# Minibinder mutations against a Bacillaceae PilZ domain-containing protein

An arginine sits in a loop of the target site, and the starting binder met it with an alanine, a glutamate and an aspartate from one helix. The target is a PilZ domain-containing protein from Bacillaceae, possibly a single domain of it. All structures and outcomes here were computed, not measured.

Target sequence: MGDEKNRLMWLGLYRTRHFVVGGMTILQVNGREVATGSTKVYMEELNMEKLRFISRVQIPEDSKVLLGLSFMVADQLLQFKANILGVQANVKKRRYTYLVEFIIENDSDRQSLLTFVNKIQLANKQKKLRSVTQIAVEVE

Starting 80-residue minibinder: QINFSDIFNELAKSPEFMKLLTQFAEDEDEEARKKLKSMVKKAIQEQGGLSEDEQESLIEFIIFLFAGFFAEEEDEEEEQ

Folding the sequences together gives this model.
Amino acid sequence: MGDEKNRLMWLGLYRTRHFVVGGMTILQVNGREVATGSTKVYMEELNMEKLRFISRVQIPEDSKVLLGLSFMVADQLLQFKANILGVQANVKKRRYTYLVEFIIENDSDRQSLLTFVNKIQLANKQKKLRSVTQIAVEVE
Amino acid sequence: QINFSDIFNELAKSPEFMKLLTQFAEDEDEEARKKLKSMVKKAIQEQGGLSEDEQESLIEFIIFLFAGFFAEEEDEEEEQ
Repeated sequence: MGDEKNRLMWLGLYRTRHFVVGGMTILQVNGREVATGSTKVYMEELNMEKLRFISRVQIPEDSKVLLGLSFMVADQLLQFKANILGVQANVKKRRYTYLVEFIIENDSDRQSLLTFVNKIQLANKQKKLRSVTQIAVEVE
Repeated sequence: QINFSDIFNELAKSPEFMKLLTQFAEDEDEEARKKLKSMVKKAIQEQGGLSEDEQESLIEFIIFLFAGFFAEEEDEEEEQ
């Protein structure tokens, strides 16, 4: 009942037809601040609350992490903190698909995300998404 | 704050560490994992201020992070 993220919500989500490439840093592990480098992630789907992306990095399931995510879209830097909601391992490809929830700290962050989501929604209604994003294409 | 770069710089001086990390990244070899855990634990202990449970969590995290880097290299070698 409170979990209305089912098929209708996902139908309202806009897949990027090409993965949007971004960066992930890990800001905390089990409440402790850490300093890591950035690793590439590939955005798959999003809405105003959640993001699904692919990483080559396995995060141990019993670790509580705070993620920092960044994407560059049309000269706009999008930066968000996020909590992990779930993970799916693709054993054949050694890929880890994460579902995260955004932590929005201010209205500016919220507006930036809304602008990005709206651009994807508009492009999907008119034509395919090919003119909105540049990404590594999942072949085959 | 725990600086993973300092930990990696120190461990990367050891050819044994790099060999074990490669073996773990390619095969998830359990013996390599055990040896890696021991080496990483010592490096984390030198930073201080962590409980044994916290150390155990960071050891696994560091190892998996590095294994992810090697998997990214495989992607770059994909043929067209």

That arginine is the target's Arg56. The binder's helix 4 ran past it, while the binder's N-terminus paired backbone to backbone with the target's Glu33 and Ala35. Mutations always refer to the binder, and each variant was built on and compared with the current lead, initially the starting design.

## F4Y+F69Y

The binder's Phe4 lay against the target's Val34 and Thr36, with a backbone hydrogen bond to Ala35, and its Phe69 rested on Thr39. The variant came out behind in the prediction. It could not be placed reliably, so the effect of either added hydroxyl was unclear.

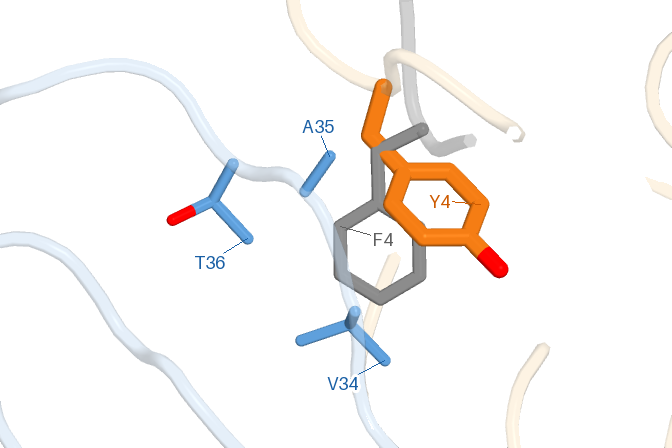
F4Y beside the target's Val34, Ala35 and Thr36, with the old side chain gray, the new one orange and target residues blue. These views use one predicted model apiece and draw its polar contacts as dashes; the text goes by what most predictions agree on, which may be fewer bonds.

## L50E+D75Y

The binder's Leu50 leaned on the target's Arg32, and Asp75 formed a salt bridge with Arg56. Predicted affinity decreased sharply. No dependable binding mode emerged, but tyrosine cannot keep the salt bridge, and glutamate would offer Arg32 less nonpolar surface.

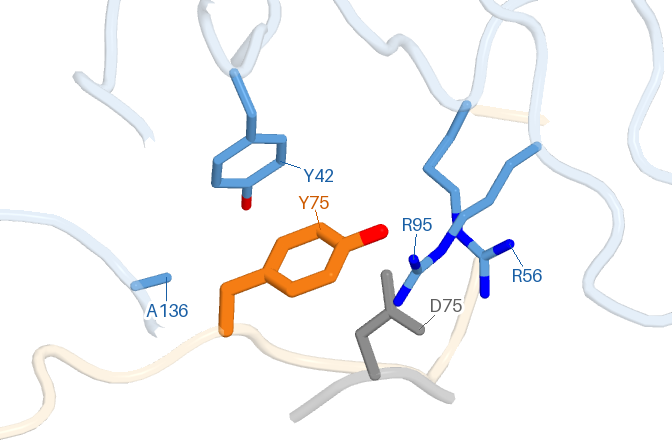
D75Y, laid onto the earlier design's pose, with the target's Tyr42, Arg56, Arg95 and Ala136.

## E72K

The binder's Glu72 hydrogen-bonded to the target's Thr39 and lay against Arg56. This mutation alone brought a large predicted loss. The binder's placement became uncertain, plausibly because a positive charge was unwelcome near the target's Lys40 and Arg56.

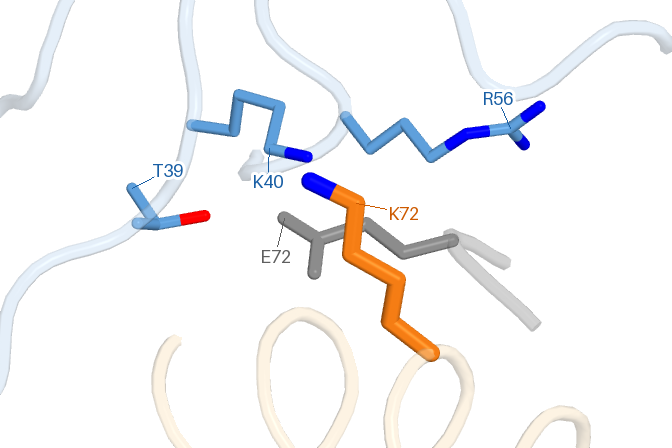
E72K with the target's Thr39, Lys40 and Arg56.

## E26W+E60A

Neither Glu26 in the binder's helix 2 nor Glu60 in helix 4 touched the target consistently. The pair was predicted to weaken binding. Trp26 found no stable partner, and Ala60 only grazed the target's Pro60. The binder's Gln1 lost contact with Ala35 while Glu72 settled against Thr39, shifts that did not clearly explain the result.

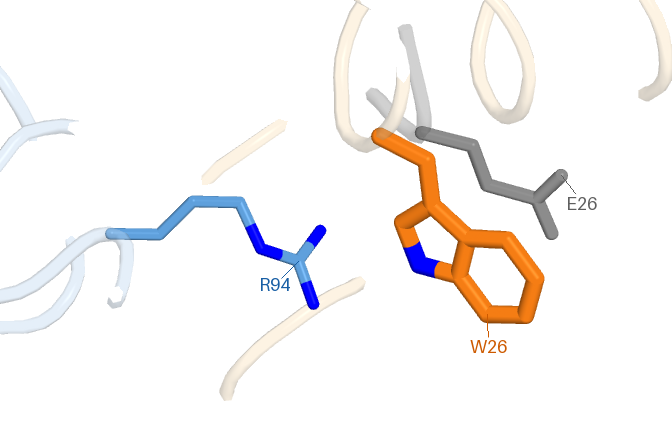
E26W with the target's Arg94.

## A25M+L58A

The backbone of the binder's Ala25 hydrogen-bonded to the target's Arg94, and Leu58 covered Val29. The variant fell far behind in the prediction, with no trustworthy pose. Alanine may have left a hydrophobic gap over Val29, though Met25 could also have been responsible.

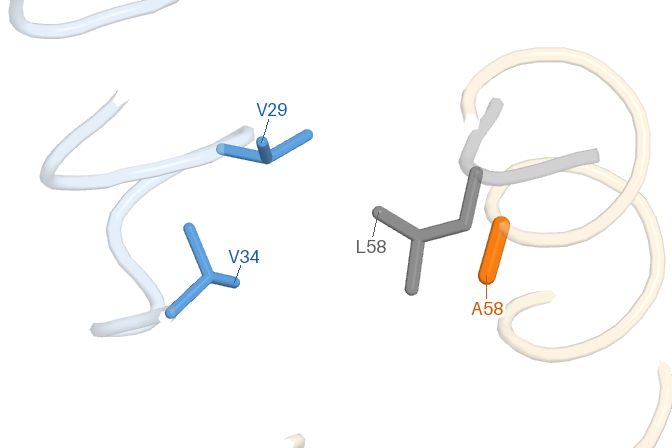
L58A with the target's Val29 and Val34.

## Q1P+E72P

The binder's Gln1 lay along the target's Glu33, Val34 and Ala35, while Glu72 engaged Thr39 and Arg56. Predicted affinity decreased. The complex was poorly defined, but proline at 72 would remove the side-chain hydrogen bond and probably distort helix 4.

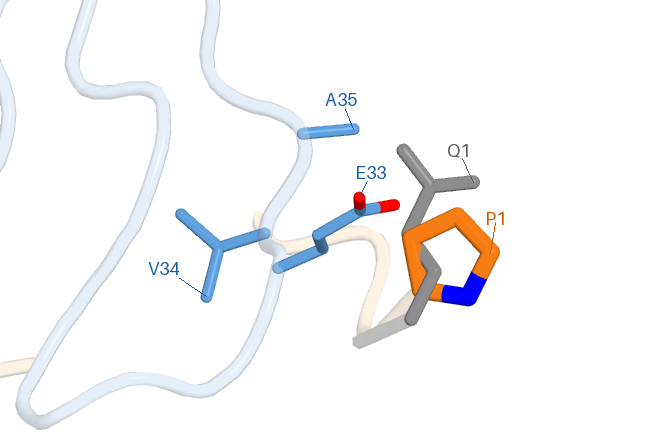
Q1P with the target's Glu33, Val34 and Ala35.

## A71L

Ala71, in the binder's helix 4, touched the target's Arg56. Its replacement gave a large predicted gain and became the current lead. Leu71 also lay against Arg56, and the binder's Glu72 picked up contact with Tyr42. Arginine has a nonpolar stem beneath its charged tip, which leucine probably covered better than a methyl group could.

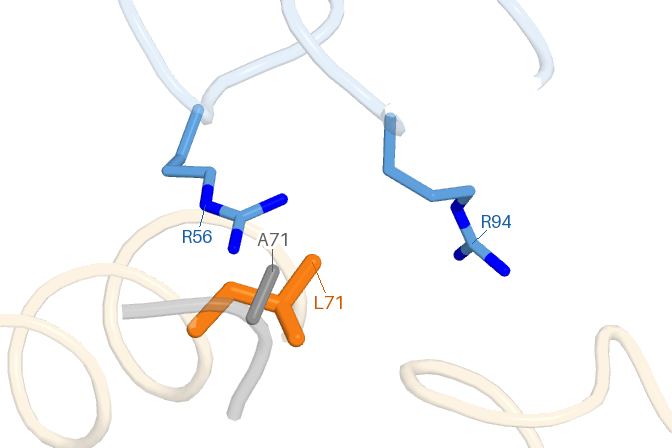
A71L with the target's Arg56 and Arg94.

## L65N+E72D

In the current lead, Leu65 sat on the target's Thr36 and Val57, and Glu72 contacted Lys40, Tyr42 and Arg56, hydrogen-bonding to the tyrosine. Predicted affinity dropped steeply. Asn65 merely brushed Ile26, Thr36 and Val57. Asp72 lay against Lys40 and bonded to its backbone, giving up Tyr42 and Arg56, while the binder's Phe69 lost Gly37 and Val57. Both reduced hydrophobic cover and shorter reach may have mattered.

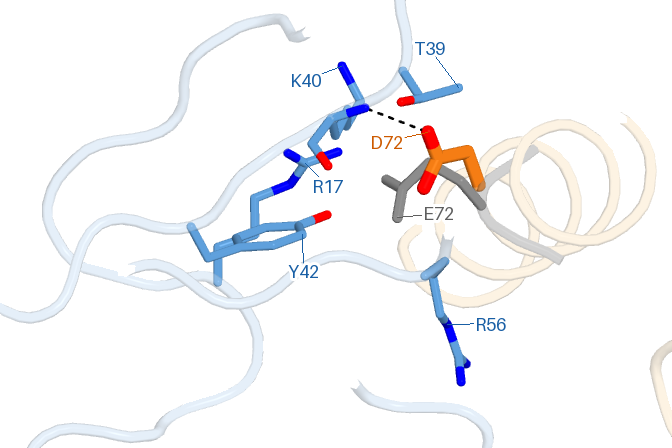
E72D with the target's Arg17, Thr39, Lys40, Tyr42 and Arg56.

## A25W+F64D

The binder's Ala25 made its backbone bond to the target's Arg94, and Phe64 rested against Gln58. These mutations were predicted to weaken binding greatly. Without a reliable pose, crowding by tryptophan could not be separated from the exchange of an aromatic face for a charge.

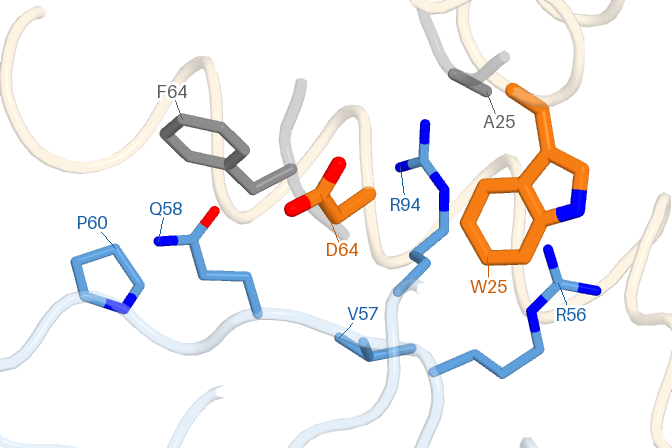
F64D and A25W with the target's Arg56, Val57, Gln58, Pro60 and Arg94.

## F69Q+E72Q

The binder's Phe69 spanned the target's Gly37, Ser38, Thr39 and Val57, and Glu72 met Lys40, Tyr42 and Arg56. This variant came out ahead in the prediction and took over as the current lead. Gln69 touched Thr39 and hydrogen-bonded to it. Gln72 kept glutamate's partners, including the bond to Tyr42, and added Thr39. Amides seemed to suit this polar patch, where a negative charge at 72 was apparently dispensable, but neither mutation was tested alone.

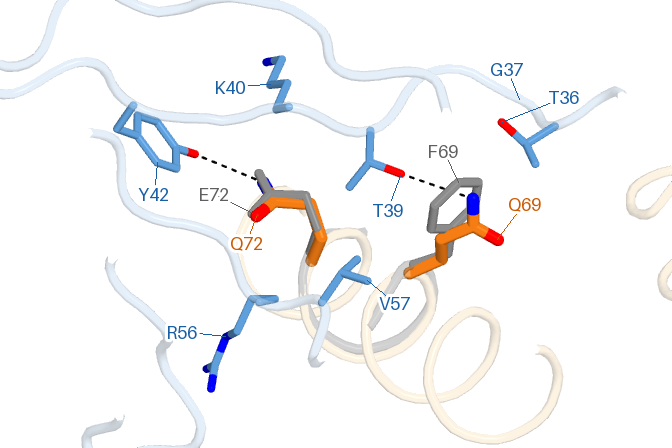
E72Q and F69Q with the target's Thr36, Gly37, Thr39, Lys40, Tyr42, Arg56 and Val57.

## Q1N+A25G

The binder's Gln1 touched the target's Val34 and Ala35, and Ala25 bonded to Arg94 through its backbone. A large predicted loss followed, and the binding mode was unresolved. Glycine may have loosened helix 2, or asparagine may have reached less of the target.

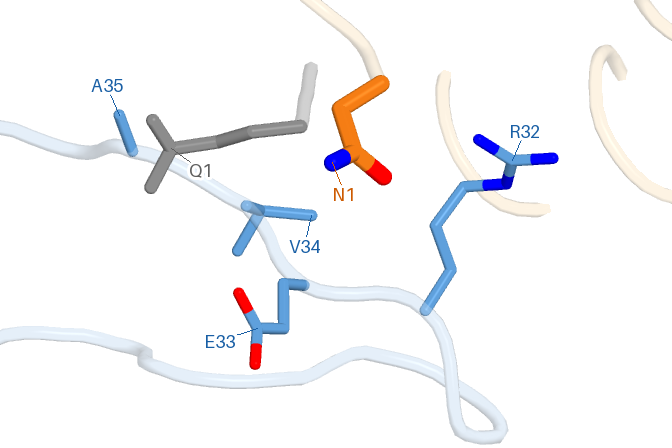
Q1N, laid onto the earlier design's pose, with the target's Arg32, Glu33, Val34 and Ala35.

## Q1M+F4Y

The binder's Gln1 and Phe4 together lined the target from Val34 to Thr36. The variant ended up behind in the prediction. Met1 added contact with Glu33, and Tyr4 kept phenylalanine's contacts. However, the binder's Ile2 lost its backbone bond to Glu33, and Phe61 lost the target's Pro60 and Val65, suggesting that the binder had shifted.

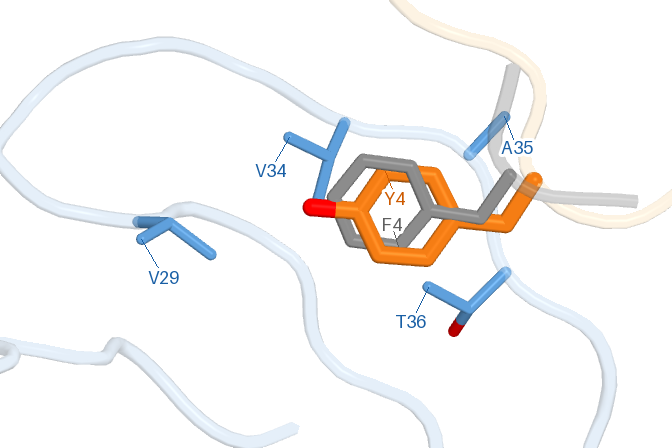
F4Y with the target's Val29, Val34, Ala35 and Thr36.

## Q72H+E79D

The binder's Gln72 contacted the target's Thr39, Lys40 and Arg56 and bonded to Tyr42, which Glu79 just skimmed. Predicted affinity decreased substantially. His72 touched only Tyr42 and Arg56, without the hydrogen bond, and Asp79 had no lasting contact. The Gln69 bond to Thr39 and the Asp75 salt bridge to Arg95 also disappeared. A rigid ring may have fitted this polar network poorly, although Asp79 could have contributed.

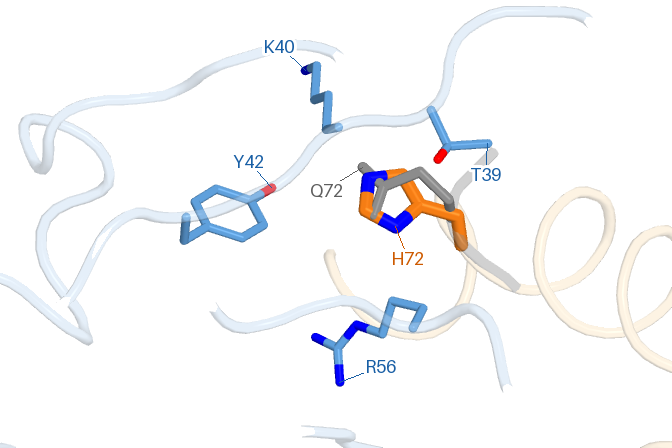
Q72H with the target's Thr39, Lys40, Tyr42 and Arg56.

## F4Y+E54D

The binder's Phe4 sat against the target's Val34 and Thr36, and Glu54 formed a salt bridge with Arg32. The combination finished far behind in the prediction and could not be positioned with certainty. Aspartate may have been too short for Arg32. F4Y had now accompanied repeated predicted losses, though always with another mutation.

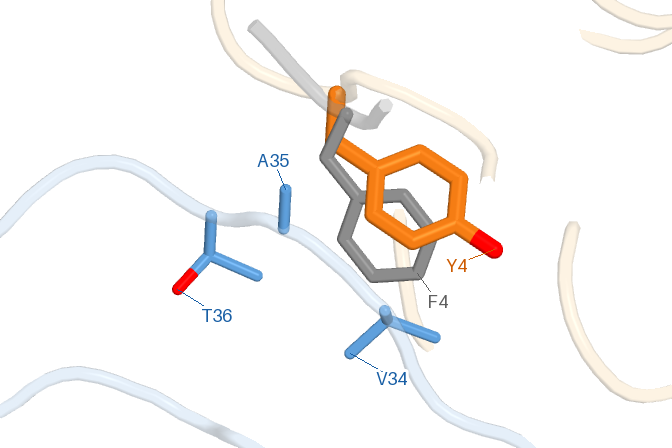
F4Y with the target's Val34, Ala35 and Thr36.

## F4I+E60K

The binder's Phe4 contacted the target from Val34 to Thr36, whereas Glu60 had no regular partner. The mutations were predicted to strengthen binding, and both entered the current lead. Ile4 preserved phenylalanine's contacts, while Lys60 lay on the target's Pro60 and formed a salt bridge with Asp62. The binder's Ser5 gained hydrogen bonds to the backbone of Ala35 and Thr36, and Ser57 bonded to Asn30, although Gln1 lost Ala35 and Phe61 lost Pro60. The smaller isoleucine may have allowed closer backbone pairing, and lysine supplied a complementary charge, but their shares were not separated.

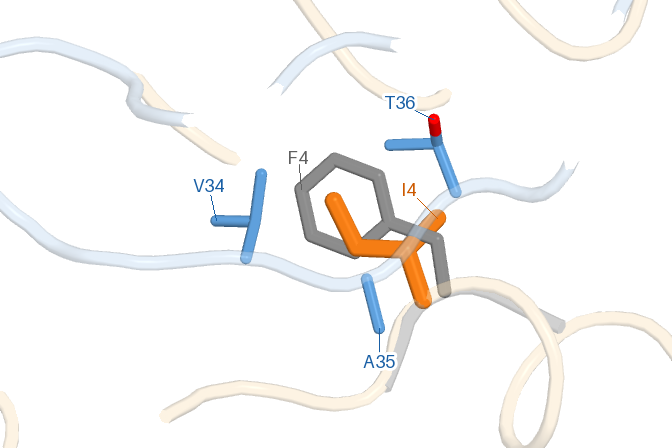
F4I with the target's Val34, Ala35 and Thr36.

## L71I

The binder's Leu71 lay against the target's Arg56. Swapping it for its isomer caused a large predicted loss. Ile71 touched both Arg56 and Arg94, but the binder's Ser5 and Gln69 lost their bonds to the Thr36 backbone, and Asp75 lost its salt bridge to Arg95. Branching next to the backbone probably altered how helix 4 was seated, so shape mattered beyond hydrophobicity.

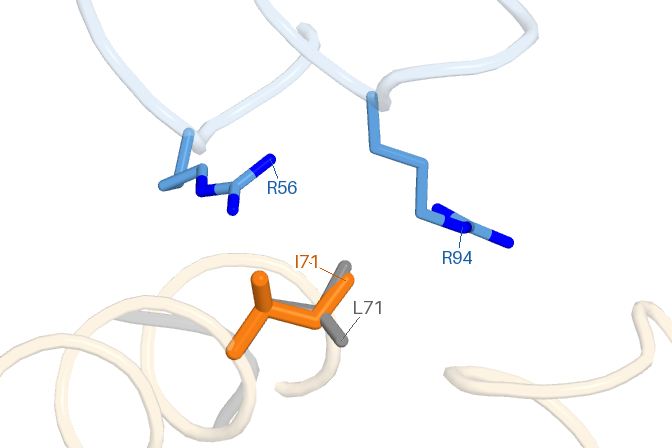
L71I with the target's Arg56 and Arg94.

## The resulting design

The best design carried F4I+E60K+F69Q+A71L+E72Q. It came out far ahead of the start in the prediction, with a confidently modelled interface.

Final sequence: QINISDIFNELAKSPEFMKLLTQFAEDEDEEARKKLKSMVKKAIQEQGGLSEDEQESLIKFIIFLFAGQFLQEEDEEEEQ

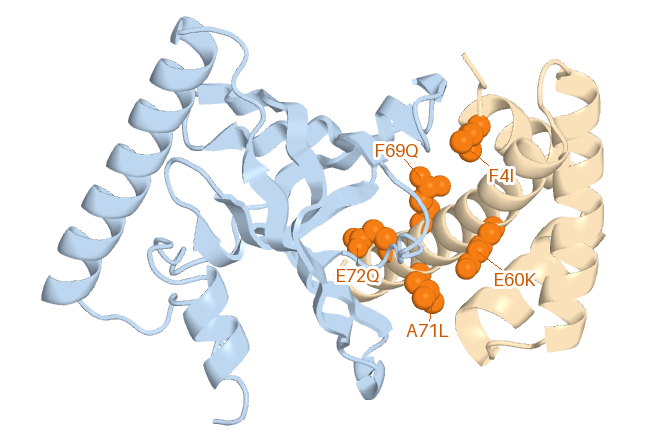
The whole final complex, with the target pale blue, the binder pale orange and side chains that differ from the start as orange spheres.

## What the target wants from a binder

The predictions favored leucine at binder position 71, against the target's Arg56, over both alanine and isoleucine. Beside it, they favored glutamines at 69 and 72, bonding to Thr39 and Tyr42. Lysine at 72 was disfavored on its own, and proline, aspartate and histidine there each appeared in variants with predicted losses.

Support for the other positions came from paired mutations and modelled contacts. The favored N-terminus paired its backbone with the target's Glu33 and Ala35 and carried isoleucine rather than tyrosine at 4. The binder's Leu58, Phe61, Phe64 and Leu65 provided a hydrophobic face over the target's Ile26, Val29, Val57 and Pro60. Charges were matched around it: binder Glu54 to Arg32, Lys60 to Asp62, Asp75 to Arg56 and Arg95, and Glu28 to Arg94, near the backbone bond from Ala25. The predictions leaned against shrinking the hydrophobic face or making it polar, shortening or removing the acids at 54 and 75, and replacing Gln1 or Ala25.